Q: The target is a small-conductance mechanosensitive channel domain protein from Bacteroides.

Target sequence: MIYVPNGSLSGNAVTNYSKQDKRRVEWVFGVEYGEDVKRVRAVLQRIINADSRILDTPASLIVLGSLSASSVDIMVRVWVKSADYWSVLYDINEIVYTTFNEEGIGFPFPQLTLHQAKD

Starting minibinder: HHHHDDEDDEEADDEFDEEMFEEYEEIRRNFKYQFKRLEGKGFPPKFFEQLAEFIEEDYQMIERRLRRARARRKRKRRKHHS

A: Every structure and ranking here is a prediction, with nothing measured in a lab.

Q: What does Asp8Asn+Asp9Asn+Ile55Met do? The binder's two loop aspartates only graze target Gln20, while Ile55 rests on target Leu64.

A: It ranks about the same, so the starting design remains the template. Met55 still rests on Leu64 and the asparagines make little contact, probably leaving the interface much as it was.

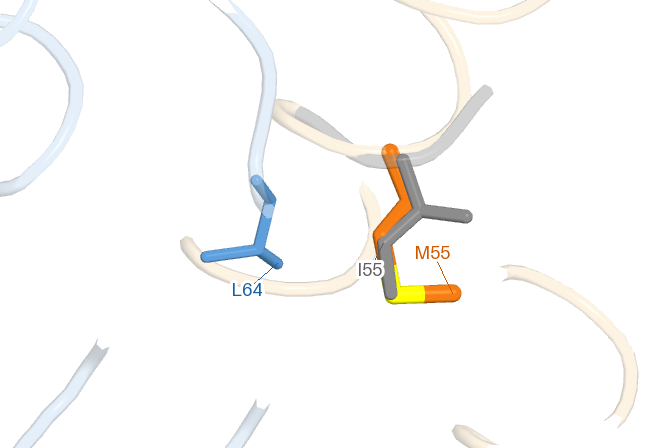
Ile55Met beside target Leu64, with the old side chain gray, the new one orange and target residues blue. The close-ups each come from a single predicted structure, whose polar contacts are dashed; the text follows the consensus of the predictions, so the two can differ.

Q: And Gln50Lys? The glutamine brushes target Glu35, Asp36 and Val37.

A: The ranking holds level and the template stays. Lys50 forms a salt bridge with target Asp36, but a charge pair at the rim may gain little over contact with water.

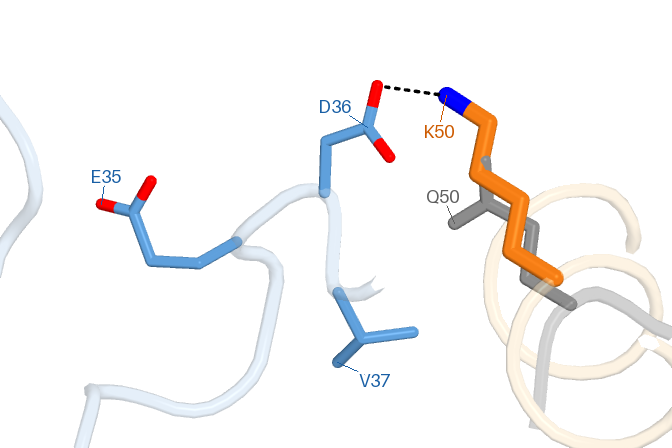
Gln50Lys with target Glu35, Asp36 and Val37.

Q: How about Tyr24Met+Leu51Val+Asp58Arg? Tyr24, in the first helix, touches target Val63. In the second, Leu51 touches target Val37 and Leu67, while Asp58 pairs with target Arg41, touches Val63 and hydrogen-bonds to the Leu64 backbone.

A: That ranks worse and is dropped. Met24 has no stable contact, Val51 misses Val37, and Arg58 keeps all but the salt bridge. Binder Phe31 also loses target Leu64, Gly65 and Ser66. Thinner packing or a positive charge near Arg41 could be responsible.

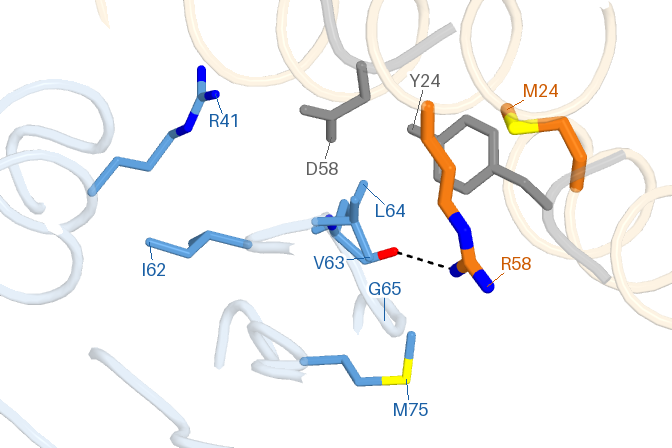
Asp58Arg and Tyr24Met near target Arg41, Val63 and Leu64.

Q: Arg65, in the second helix, leans on target Ala59 and hydrogen-bonds to the backbone there and at Ser60. What about Arg65Asn?

A: It ranks worse, leaving the template in place. Asn65 makes no lasting contact, probably being too short to reach that loop.

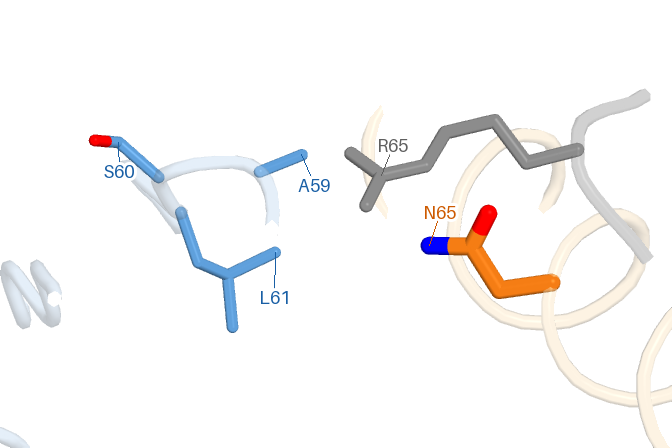
Arg65Asn beside target Ala59, Ser60 and Leu61.

Q: Take Ala12Glu+Phe16Tyr+Asp58Asn. Ala12, in a loop, grazes target Gln20; Phe16, in the first helix, lies on target Trp79; Asp58 meets Arg41, Val63 and Leu64.

A: This ranks better and becomes the template. Glu12 hydrogen-bonds to Gln20, and Tyr16 adds target Arg24 and Pro58. Asn58 keeps only Val63, while binder Tyr24 now bonds to the Leu64 backbone. Any of the edits might account for the gain, which comes despite the lost salt bridge.

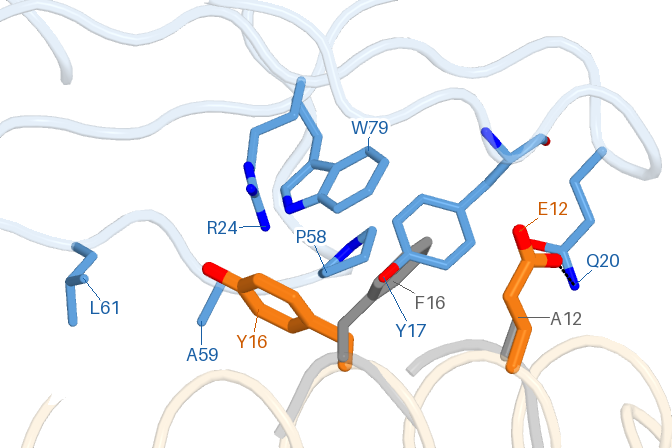
Phe16Tyr and Ala12Glu with target Gln20, Arg24, Pro58 and Trp79.

Q: What of Glu12Asp+Gln34Val+Phe43His? Glu12 bonds to target Gln20, Gln34 touches target Leu67 and bonds to its backbone, and Phe43, between the helices, lies on target Tyr33.

A: It ranks far worse and is discarded. Asp12 loses Gln20, His43 only skims Tyr33, and Val34 touches Leu67 but cannot hydrogen-bond through its side chain. Binder Phe35, Arg37 and Leu38 all lose Leu67, suggesting that this end of the interface loosens.

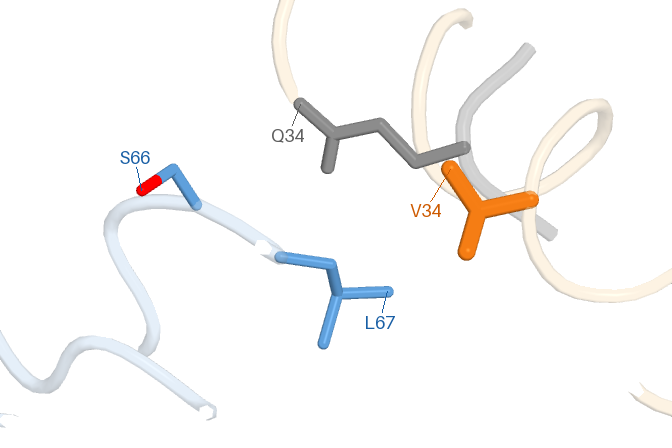
Gln34Val beside target Ser66 and Leu67.

Q: And Asn58Glu alone, where the asparagine touches target Val63?

A: Far worse, so Asn58 stays. Glu58 touches Val63 and Leu64 and bonds to the Leu64 backbone, while binder Tyr24 loses its bond there. An acid may compete with Tyr24, as Asp58 perhaps did, though the contacts don't explain so large a drop.

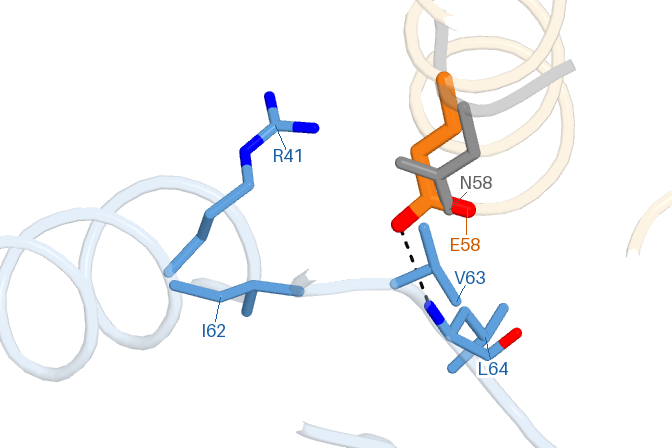
Asn58Glu among target Arg41, Ile62, Val63 and Leu64.

Q: How does Glu12Val+Tyr16Met+Leu51Met fare? On the target, Glu12 meets Gln20, Tyr16 covers Arg24, Pro58 and Trp79, and Leu51 spans Val37 and Leu67.

A: Its rank hardly moves, and the template is kept. Val12 loses contact, Met16 retains only Trp79 and Met51 only Val37. The lost contacts may be dispensable, or offset by binder Gln34 reaching target Ser66 and Phe54 reaching target Lys38.

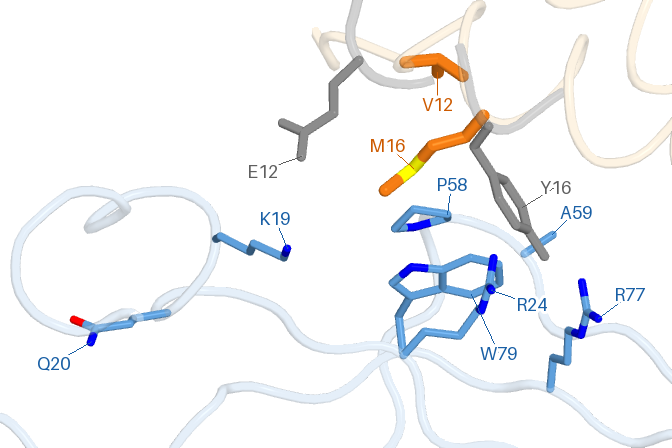
Tyr16Met and Glu12Val near target Gln20, Arg24 and Trp79.

Q: Consider Phe54Trp+Asn58Trp+Arg65Leu. Phe54 sits against target Val37, Arg41 and Leu64, Asn58 touches Val63, and Arg65 bonds to the Ser60 backbone.

A: The design ranks far worse and is set aside. Trp54 reaches further, to target Ile62, Val63 and Ile74, and Trp58 keeps Val63, but Leu65 loses contact. The binder shifts, with Met20 and Tyr24 leaving the target strand, so the tryptophans may be too bulky.

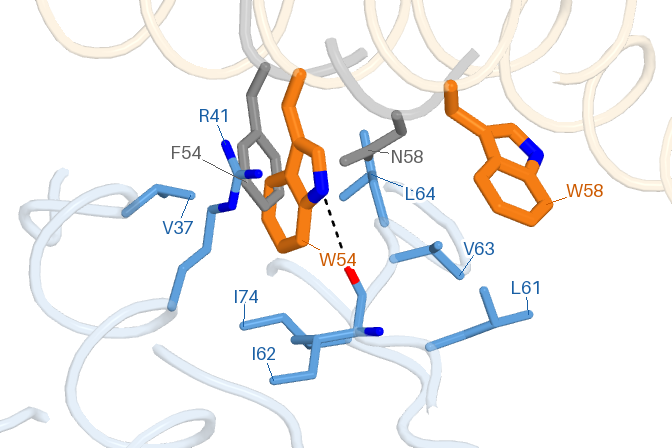
Phe54Trp and Asn58Trp with target Val37, Arg41, Val63 and Leu64.

Q: What about Met20Arg+Phe54Glu+Asn58Val? Met20, in the first helix, touches target Leu61, Phe54 lies by Val37, Arg41 and Leu64, and Asn58 meets Val63.

A: It ranks far worse, and the template stands. No reliable binding position is predicted, so new contacts can't be read. Putting charges against a largely nonpolar surface is a plausible cause.

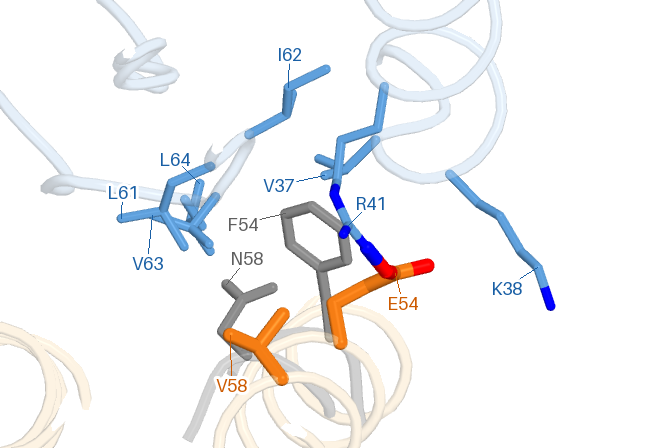
Phe54Glu and Asn58Val near target Val37, Arg41 and Val63.

Q: And Glu12Tyr+Tyr24Lys+Met61Leu? Glu12 bonds to target Gln20, Tyr24 touches Val63 and bonds to the Leu64 backbone, and Met61, in the second helix, meets target Leu61.

A: This ranks far worse and is not kept. Tyr12 finds target Pro58 and Trp79, but Lys24 has no stable contact and the new leucine only grazes the target. The binder shifts, and Phe31 loses Leu64 through Ser66, as it did with Met24. That hints that Tyr24 seats the first helix.

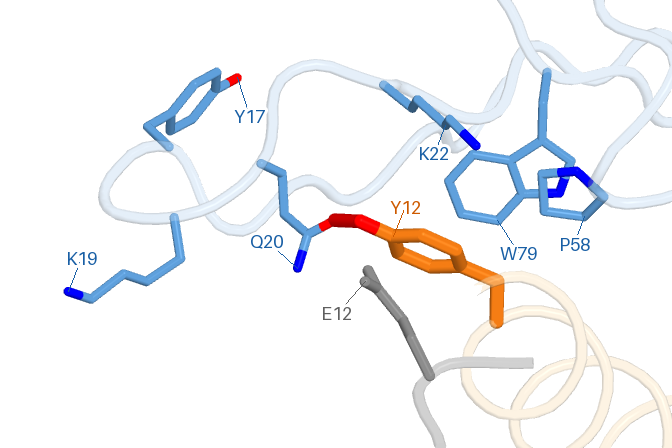
Glu12Tyr with target Gln20, Pro58 and Trp79.

Q: How about Arg37Tyr+Phe54Tyr+Asn58Tyr? Arg37, in the first helix, bonds to the target's Leu67 backbone; Phe54 meets Val37, Arg41 and Leu64; Asn58 meets Val63.

A: Far worse, with the template unchanged. The prediction settles on no dependable arrangement. Crowding at 54 and 58, or losing the Arg37 bond, could contribute.

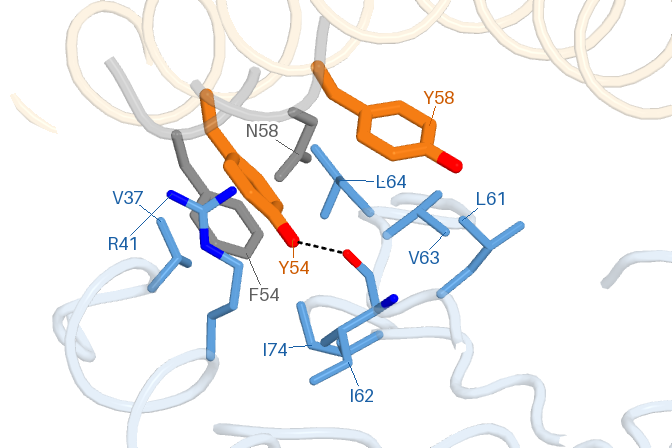
Phe54Tyr and Asn58Tyr near target Val37, Arg41, Val63 and Leu64.

Q: Phe47, in the second helix, lies on target Tyr33. What does Phe47Tyr do?

A: It ranks better and is the new template. Tyr47 keeps Tyr33, touches target Gly34, and hydrogen-bonds to the backbone of Gly34 and Glu35. The hydroxyl likely satisfies exposed backbone groups in this loop while the ring keeps its packing.

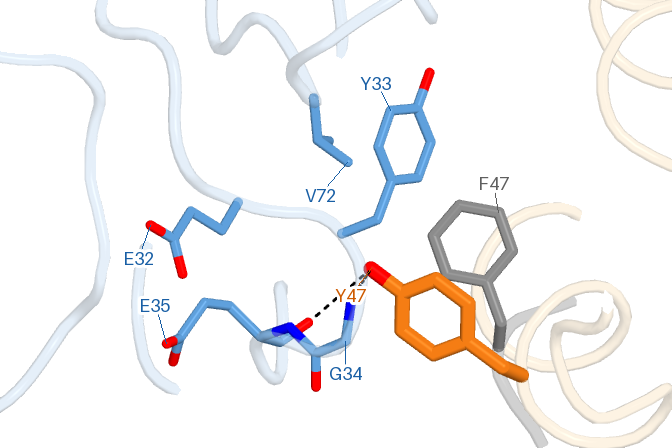
Phe47Tyr beside target Tyr33, Gly34 and Glu35.

Q: What of Glu10Asp+Arg37Leu+Asn58Lys? Glu10, in a loop, has no stable contact, Arg37 bonds to the target's Leu67 backbone, and Asn58 touches Val63.

A: It ranks far worse and is dropped, with no trustworthy placement on the target. Leucine cannot make the arginine's side-chain bond, and Lys58 may be repelled by target Arg41, but neither effect is isolated.

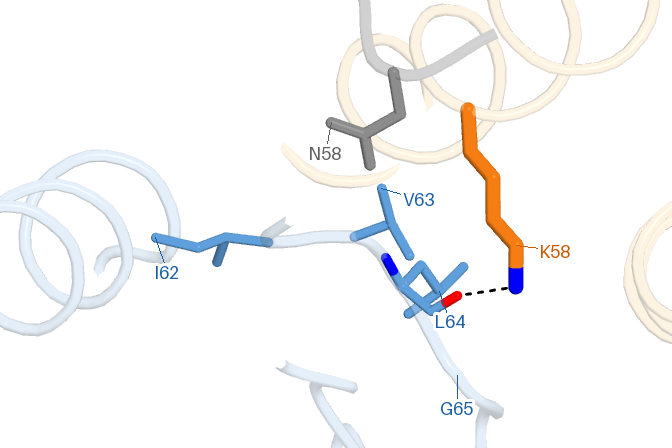
Asn58Lys near target Ile62, Val63, Leu64 and Gly65.

Q: And Met20Gln, where the methionine touches target Leu61?

A: The rank is essentially unchanged, so Met20 stays. Glutamine also touches Leu61, suggesting that a neutral side chain of similar length suffices.

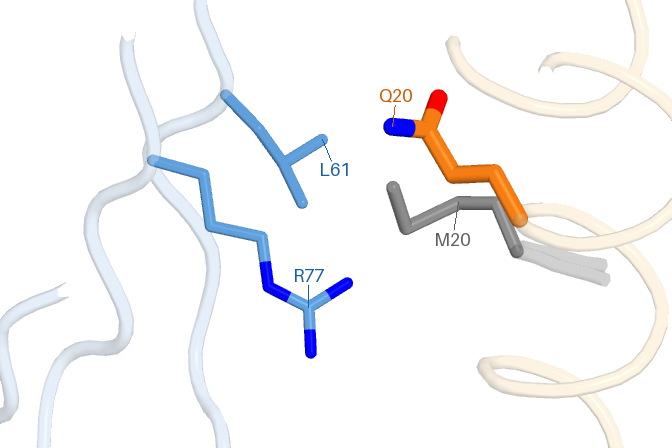
Met20Gln beside target Leu61 and Arg77.

Q: Asp17, in the first helix, has no lasting target contact. What about Asp17Trp?

A: It ranks level with the template, which is retained. Trp17 reaches target Leu61, but binder Arg65 loses its bond to Ser60, and the two changes may cancel.

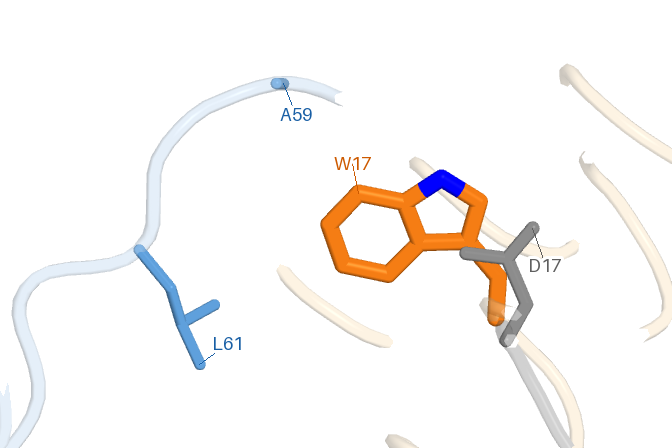
Asp17Trp near target Ala59 and Leu61.

Q: And Ile27Leu? This first-helix isoleucine rests on target Gly65 and Met75.

A: That ranks worse, so Ile27 stays. Leu27 only skims Leu64 and Gly65 and loses Met75. Isoleucine branches closer to the backbone, which probably fits the flat surface over the glycine better.

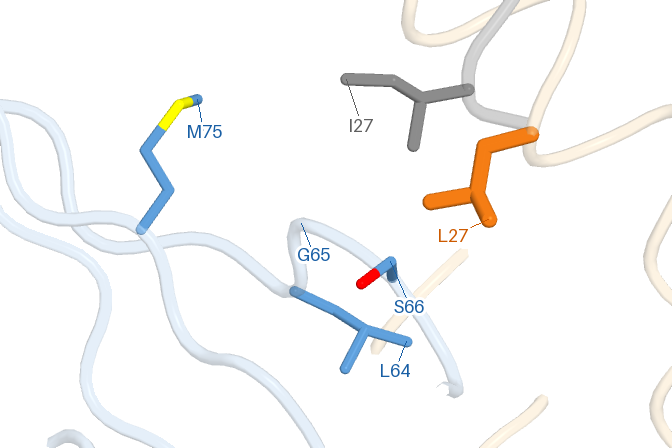
Ile27Leu with target Leu64, Gly65 and Met75.

Q: Which design is best overall?

A: The one carrying Ala12Glu+Phe16Tyr+Phe47Tyr+Asp58Asn. It ranks far better than the start, and its interface is confidently predicted.

Final sequence: HHHHDDEDDEEEDDEYDEEMFEEYEEIRRNFKYQFKRLEGKGFPPKYFEQLAEFIEENYQMIERRLRRARARRKRKRRKHHS

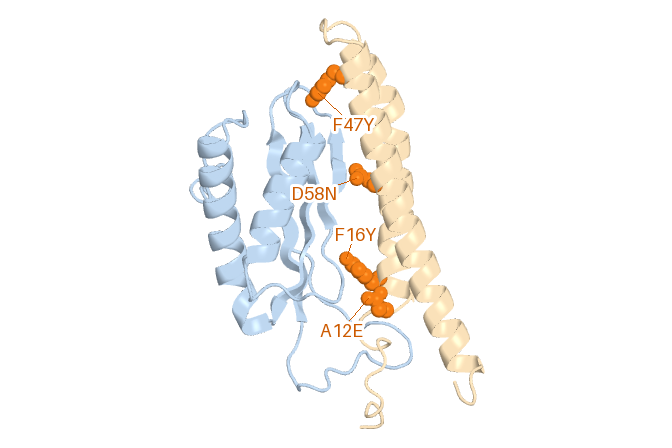
The final complex, with the target pale blue, the binder pale orange and side chains changed from the start as orange spheres.

Q: What does this target want from a binder?

A: The predictions favor two helices covering the target strand from Leu61 to Leu67 and the neighboring Val37. Binder Tyr24, Phe31 and Phe54 supply aromatic packing, supported by Ile27 and Leu51, while Leu38 and Phe43 cover target Tyr33.

They also favor side chains that hydrogen-bond to exposed target backbone: Tyr47 at Gly34 and Glu35, Tyr24 at Leu64, Gln34 and Arg37 at Leu67, and Arg65 at Ser60. Single edits support tyrosine at 47, isoleucine at 27, arginine at 65, and small, neutral asparagine over glutamate at 58. Evidence for the rest comes from combined edits or contacts alone.

Positions 12, 16, 17, 20, 50 and 55 look more tolerant, and an added contact at 17 or 50 brings no predicted gain. The predictions argue against long charged or bulky residues at 58, and against designs that replace Tyr24 or Phe54 or give up the backbone bonds at target Leu67.